A lysine stands on one strand of the bacterial large ribosomal subunit protein bL21, carrying a positive charge beside a patch of leucines and isoleucines. What should a nanobody offer to a surface like this? The structures and binding effects described here are all computed, and none has been measured.

The target sequence: MYAICNLKGHQVKVRPDETIKVQYRGDTKPGDIIVLDDILLLHNGKELKIGKPTVSAKVHAKVVEHGRDPKVIVFRKKKRTEYKKHKGHKQWFTLLHIEKIEAN

The starting nanobody: QVQLVESGGGLVRTGGSLRLSCAASGSINWYSLFKWYRQAPGLQREWIATILDDEIPEYASSVEGRFTGSRENEETVYLYLNNLEPEDTAVYYCEVFFLRTRESYWGQGTQVTVSS

In silico complex, binder last:
Amino acid sequence: MYAICNLKGHQVKVRPDETIKVQYRGDTKPGDIIVLDDILLLHNGKELKIGKPTVSAKVHAKVVEHGRDPKVIVFRKKKRTEYKKHKGHKQWFTLLHIEKIEAN
Amino acid sequence: QVQLVESGGGLVRTGGSLRLSCAASGSINWYSLFKWYRQAPGLQREWIATILDDEIPEYASSVEGRFTGSRENEETVYLYLNNLEPEDTAVYYCEVFFLRTRESYWGQGTQVTVSS
């Protein structure tokens, strides 16, 4: 079983019991349960359902933590020319643990 | 904005094999669906396979076990046609469908002809 969710224009494939990295959700705390309901595609193990425009399904996710992209921290000193390209881009993320996919 | 080109069709004898290709140009990602269809003369277009990413493709019962779909990369899918029969004679079409926008793009098709 898996689903493809739309999260603010980014498509993410999710499976039960999987941890995924998504765009920062600063309005949440570790331990919070959030519901993703913009489901574009669901495979329930037997058939593939494509949304019209969404599938009647919900994804329950637990906020694990918030963090910063390690790439931004690690590369600060490595390339002088590249630092001009990456000016002002600190990327925060949220880790979500997929608790379950609830099909209609 | 997205263009699809099918290729690999041709004339083959009963029991033969072919590999069809569908190549897309433009911005494509893994969360676009590639679908294969075919249309025999005088018949309605028939869905035969759906390919998402590296997941196991979905197949119509008429071709399951004989045809195999795969996705090489974001822009290219294949359809392997094995144990071909005269009833498999058709124009084979590729569609790409974008999940978020619900937009579809179609190729012009490639002819497969299976002789006795």
């Amino acid at each position: 079983m898996y689903a493809i969710c739309n999260l603010k224009g980014h498509q993410v494939k999710v499976r039960p019991d999987e941890t995924i990295k998504v765009q920062y959700r600063g309005d949440t705390k570790p331990g919070d349960i959030i519901v993703l309901d913009d489901i574009l595609l669901l495979h329930n193990g037997k058939e593939l359902k494509i949304g019209k425009p969404t599938v009647s399904a919900k994804v329950h996710a637990k906020v694990v933590e918030h963090g910063r992209d390690p790439k931004v921290i690690v590369f600060r000193k490595k390339k002088r020319t590249e630092y001009k390209k990456h000016k002002g881009h600190k990327q925060w993320f949220t880790l979500l643990h997929i608790e379950k996919i609830e099909a209609n | 904005q997205v263009q699809l080109v099918e290729s690999g069709g041709g004339l083959v004898r009963t029991g033969g094999s072919l590999r069809l290709s569908c190549a897309a140009s433009g911005s494509i990602n893994w969360y676009s669906l590639f679908k294969w269809y075919r249309q025999a003369p005088g018949l309605q277009r028939e869905w035969i396979a759906t390919i998402l990413d590296d997941e196991i493709p979905e197949y119509a019962s008429s071709v399951e076990g004989r045809f195999t779909g795969s996705r090489e990369n974001e822009e290219t899918v294949y359809l392997y046609l094995n144990n071909l029969e005269p009833e498999d004679t058709a124009v084979y079409y590729c569609e790409v469908f974008f999940l978020r926008t619900r937009e579809s793009y179609w190729g012009q098709g490639t002819q497969v002809t299976v002789s006795s």

Residues are numbered sequentially along each chain, without an antibody numbering scheme. The lysine is the target's K13, and the nonpolar patch includes its I4, L40, L41 and I50. Every mutation is in the binder, and each design is built on and compared with the running best, initially the starting nanobody.

## Arginine at 52

What happens with L52R in CDR2? Predicted binding is greatly reduced. The leucine rests against the target's Y2, I4 and L41, while the mutant has no reliable modelled placement. A long, charged side chain probably suits these largely nonpolar neighbors poorly.

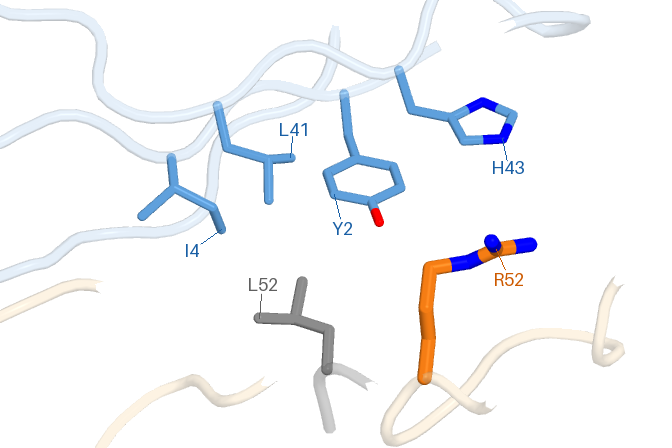
L52R is shown near Y2, I4, L41 and H43, with the old side chain gray, the new one orange and target residues blue. Here and below, any dashes link polar atoms that lie close in one sampled model; the description keeps to bonds found in a majority of the models.

## Two rings in CDR3

How does L99Y/R100H fare? It is strongly disfavored by the calculation. L99 lies against the target's I4, L40 and L41, and R100 against N6, G9 and Q11. The mutant's pose is uncertain. Rigid rings may fit badly here, though either mutation could be responsible.

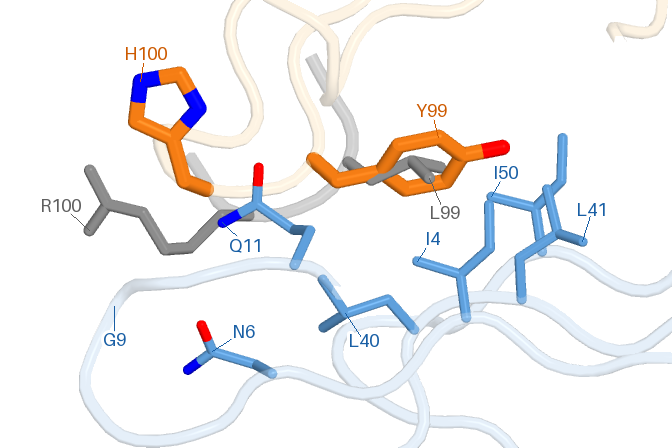
L99Y/R100H is overlaid on the earlier pose, near target I4, N6, Q11, L40 and L41.

## Charge at 55

Does reversing a CDR2 charge with E55K matter? It is predicted to be deleterious. The glutamate touches the target's Y2 and forms salt bridges with K13 and R15. No dependable pose emerges for the mutant, but lysine would presumably turn that attraction into repulsion.

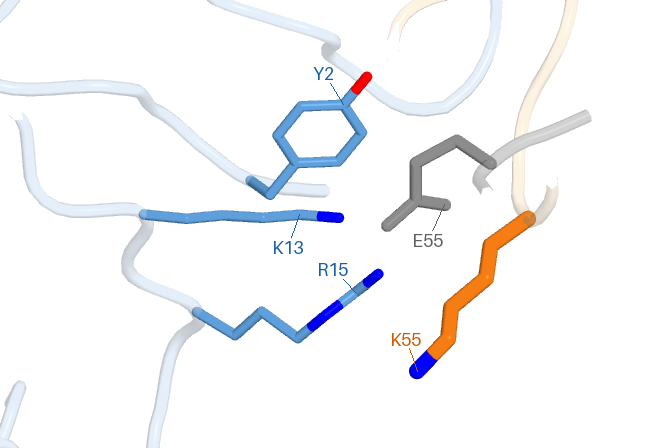
E55K is shown with target Y2, K13 and R15.

## Lysine at 31

What about Y31K in CDR1? Predicted affinity is lower. The tyrosine sits against the target's I4, Q11 and K13. The mutant cannot be placed with confidence, so we can only infer that losing a broad ring and adding positive charge near K13 is costly.

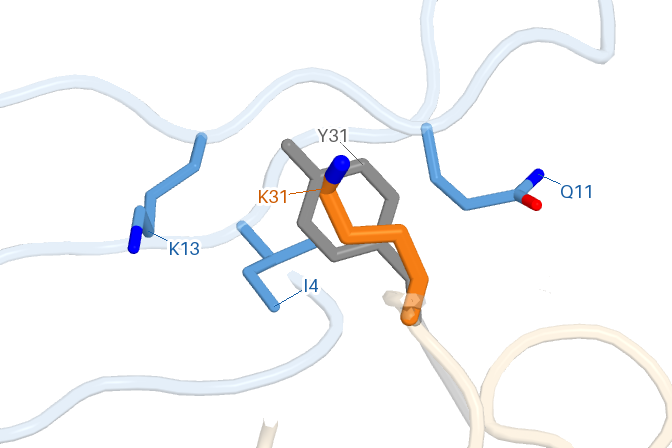
Y31K is shown with target I4, Q11 and K13.

## Positions 53 and 102

Suppose we change CDR2 and CDR3 together with D53E/R102G? The modelled interface deteriorates sharply. D53 forms a salt bridge with the target's K13, and R102 leans on P53. Glutamate lengthens the acid and glycine removes a side chain, but with no settled pose we cannot apportion the loss.

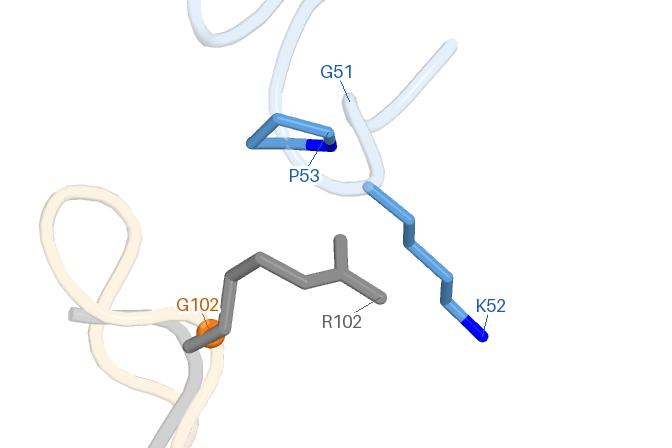
R102G is shown with target G51, K52 and P53.

## Positions 97 and 102

What does F97V/R102M do in CDR3? Predicted binding is much reduced. F97 meets the target's I50 and R102 meets P53, whereas the mutant's position is unresolved. Valine may fall short of I50, or the arginine's charged tip may be missed.

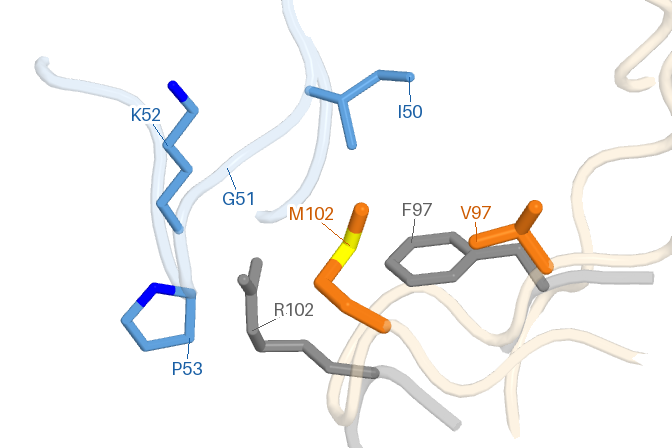
F97V/R102M is shown with target I50, G51, K52 and P53.

## Proline and threonine

And E55P/R100T? The calculation disfavors it, and offers no trustworthy pose. Proline cannot reproduce the salt bridges from E55 to the target's K13 and R15, and it constrains the backbone. Threonine has less reach than arginine toward N6, G9 and Q11. Either could contribute.

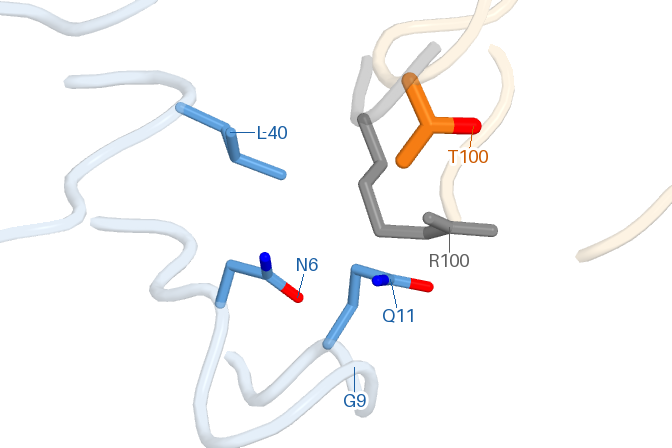
R100T is shown with target N6, G9, Q11 and L40.

## Tyrosine at 102

How does R102Y perform alone? It is predicted to be strongly deleterious. Rings often stack well on prolines such as the target's P53, which the arginine touches, yet no convincing pose results. Arginine's flexibility or charge may matter, although that contact alone does not explain so large a loss.

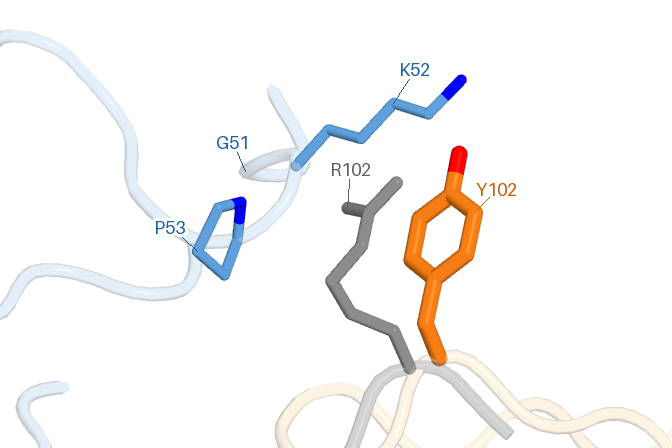
R102Y is shown with target G51, K52 and P53.

## Two changes in CDR1

What follows from I28V/Y31F? Predicted binding is improved, and this design becomes the running best. Position 28 makes no lasting target contact before or after. Lacking the hydroxyl, F31 keeps the target's I4 and Q11 and exchanges K13 for V12.

CDR2 also changes its contacts: D53 hydrogen bonds to the target's Y2, I56 meets H43 and L48, and L52 loses Y2, I4 and L41. A wholly nonpolar ring may suit position 31 better, but I28V could share the credit.

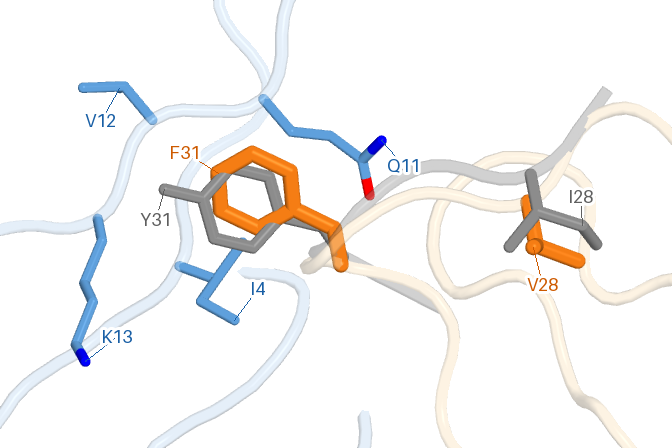
I28V/Y31F is shown with target I4, Q11, V12 and K13.

## Glutamine and glycine

Where does R100Q/R102G take us? Predicted affinity is lower. Q100 trades the arginine's packing on the target's N6 and G9 for a hydrogen bond to Q11, and E55 gains a salt bridge with K13. In the running best, R102 touches P53 and hydrogen bonds to the backbone of G51, and glycine keeps neither. The losses apparently outweigh the new polar contacts.

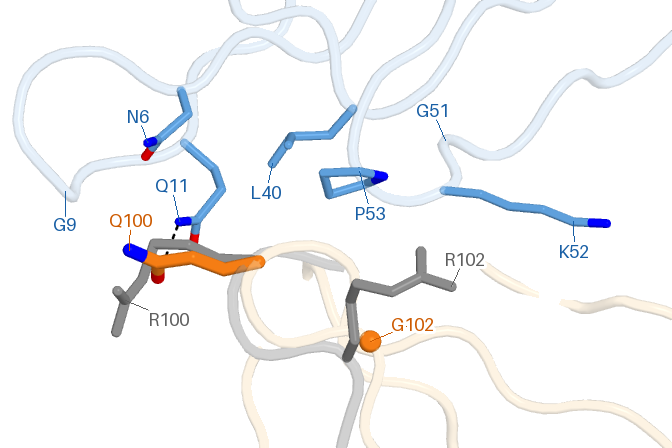
R100Q/R102G is shown with target N6, G9, Q11, G51 and P53.

## Leucine at 31

What is the effect of F31L? The modelled interface deteriorates. Leucine retains the target's I4 and Q11 but loses V12, while the binder's W30 takes up contact with I4, Q11 and V12. D53 loses its hydrogen bond to Y2, and I56 leaves H43 and L48. Being nonpolar seems insufficient here, so the ring's size or flatness probably counts.

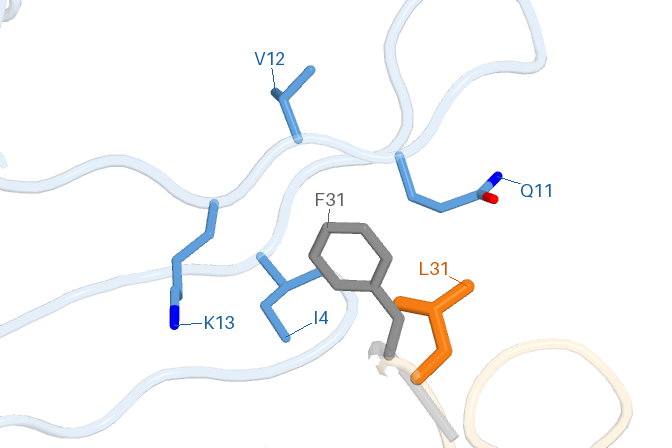
F31L is shown with target I4, Q11, V12 and K13.

## Leucine at 100

How does R100L compare? It is predicted to be beneficial and is carried forward as the running best. Arginine lies against the target's N6 and G9; leucine keeps N6, gives up G9, and reaches Q11 and L40. It plausibly extends the nonpolar packing of its neighbor L99 without bringing a charge along.

Elsewhere, L33 gains the target's L41 and L52 returns to Y2 and I4. The D53 hydrogen bond to Y2 disappears, as do the I56 contacts with H43 and L48.

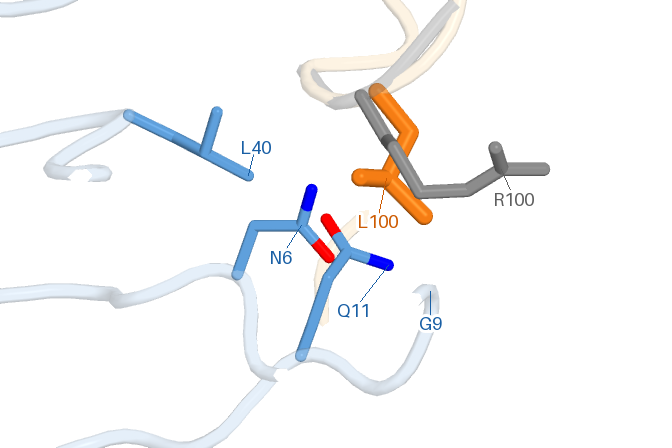
R100L is shown with target N6, G9, Q11 and L40.

## A hydroxyl at 97

What comes of F97Y? Predicted binding is essentially unchanged, and the running best keeps F97. Either ring rests on the target's I50, suggesting room for the hydroxyl. R102 loses its contact with K52 and its hydrogen bond to the G51 backbone at no evident net cost, so that bond seems dispensable.

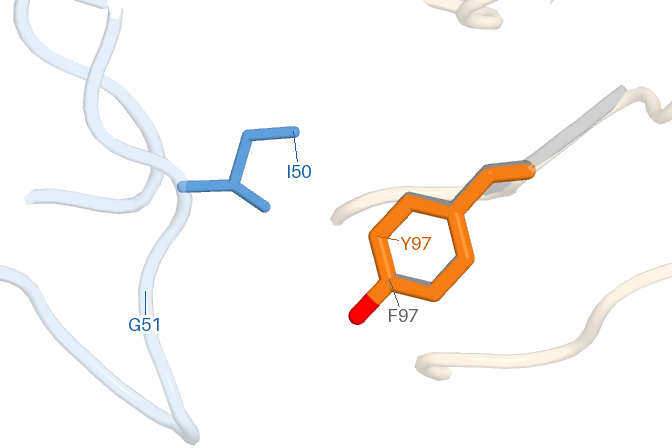
F97Y is shown with target I50 and G51.

## An isomer at 99

Does the calculation distinguish L99I from the running best? It does, and the mutation is disfavored. Isoleucine touches the same target residues as leucine, I4, L40 and L41, so the contacts do not explain the difference. Branching closer to the backbone may alter the fit or the loop's shape.

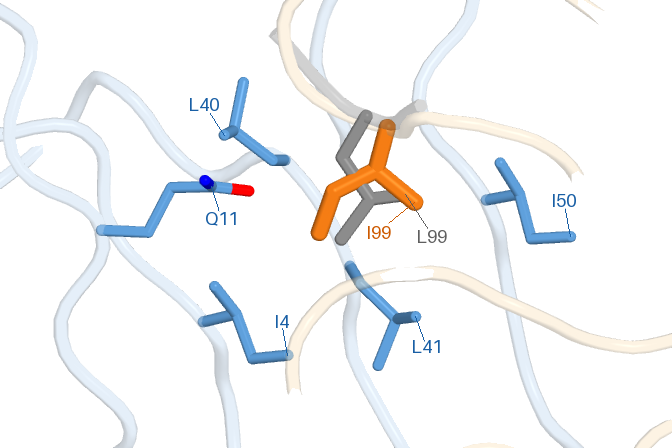
L99I is shown with target I4, L40, L41 and I50.

## Threonine at 58

What happens when E58T shortens a CDR2 side chain? The mutation is predicted to be neutral and is not kept. Glutamate hydrogen bonds to the target's H43 and lies against L48, while threonine only grazes them. Those contacts may earn little, since a hydrogen bond to the target replaces bonds to water.

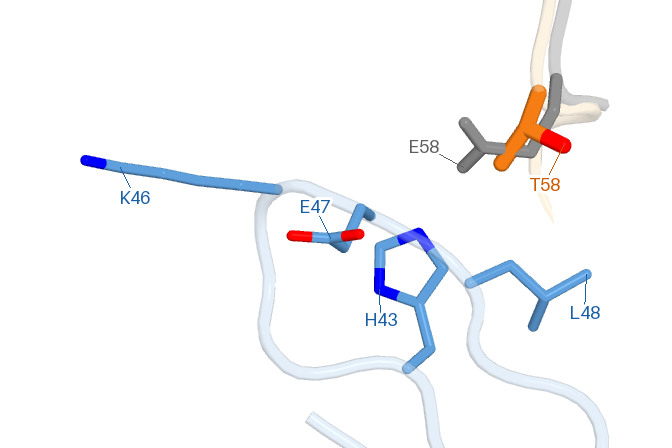
E58T is shown with target H43, K46, E47 and L48.

## Positions 31 and 54

How about F31W/D54T? Predicted binding is reduced. Tryptophan keeps the target's I4 and Q11, swaps V12 for K13, and hydrogen bonds to the Q11 backbone, while L100 loses Q11. The larger ring may crowd this region. However, D54T also removes an acid that brushes K13, leaving a threonine with no persistent contact, so the cause is ambiguous.

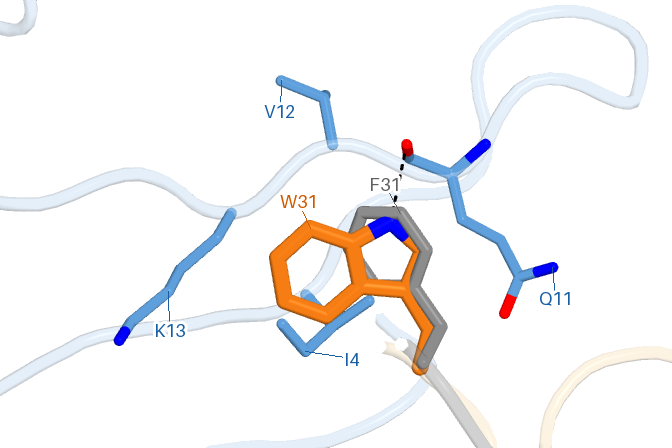
F31W is shown with target I4, Q11, V12 and K13.

## Branching in CDR3

What does L99V/L100I bring? Predicted affinity is far lower. The leucines together cover the target's I4, N6, Q11, L40 and L41, and the mutant yields no credible pose. Both replacements branch next to the backbone, echoing L99I, though their separate effects are unknown.

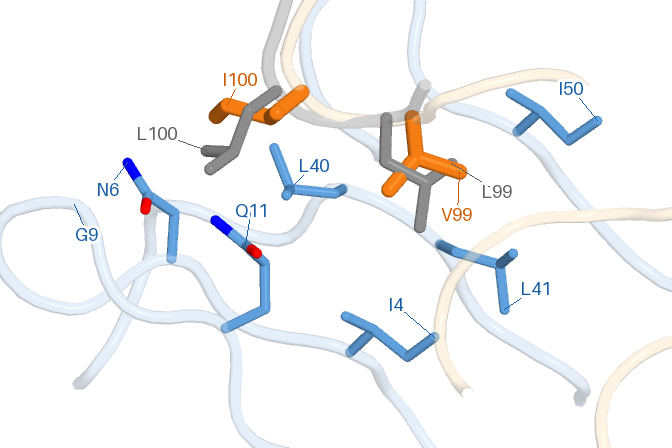
L99V/L100I is shown with target I4, N6, Q11, L40 and L41.

## Acids at 29 and 55

What is the result of N29E/E55D? The modelled interface deteriorates markedly. In CDR1, E29 hydrogen bonds to the target's Q11, which asparagine only skims. D55 preserves the salt bridges with K13 and R15 but loses the glutamate's packing against Y2 and K13.

Meanwhile F31 gains K13 and I56 gains Y2 and H43, but L52 loses L41 and E58 loses H43 and L48. The shorter acid may pull CDR2 out of position, although N29E cannot be excluded as the cause.

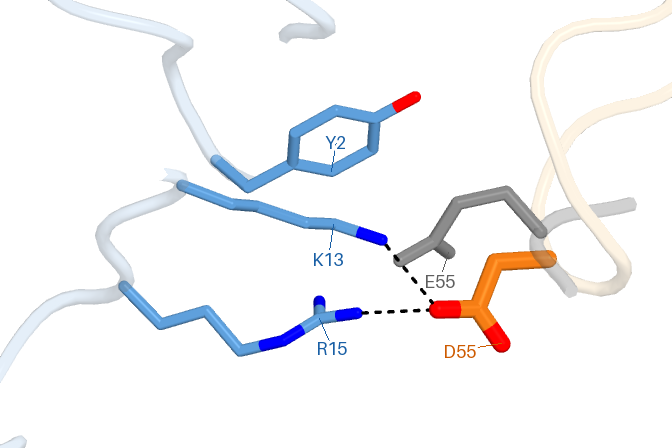
E55D is shown with target Y2, K13 and R15.

The best design overall is I28V/Y31F/R100L. Its predicted binding is greatly improved over the start, with moderate confidence in the modelled interface.

Its sequence: QVQLVESGGGLVRTGGSLRLSCAASGSVNWFSLFKWYRQAPGLQREWIATILDDEIPEYASSVEGRFTGSRENEETVYLYLNNLEPEDTAVYYCEVFFLLTRESYWGQGTQVTVSS

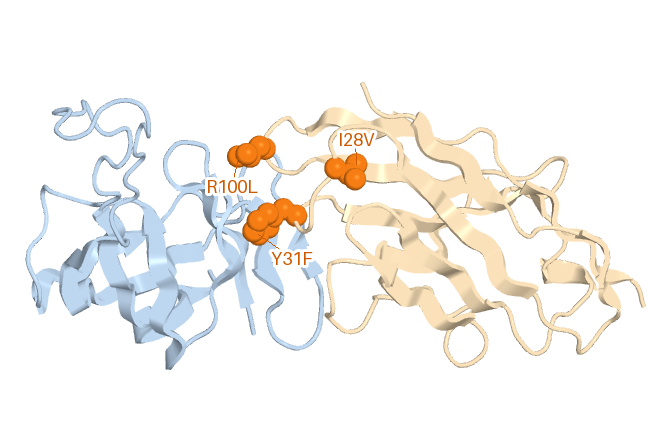
The final complex shows the target in pale blue, the binder in pale orange, and side chains that differ from the start as orange spheres.

So what does this target want? The predictions favor a nonpolar center: leucines at binder positions 52, 99 and 100 against the target's Y2, I4, L40 and L41, with L33 beside L41 and I50. They favor phenylalanine at 31 against I4, Q11 and V12, and accept phenylalanine or tyrosine at 97 against I50.

Around that center, the best model has D53 paired with the target's K13, E55 with K13 and R15, and R102 along G51, K52 and P53. Position 58 tolerates glutamate or threonine. The calculations argue against positive charge at 31, 52 or 55, leucine at 31, isoleucine at 99 and tyrosine at 102. Even a mutation that preserves charge or greasiness deserves caution, because shape appears to matter as well.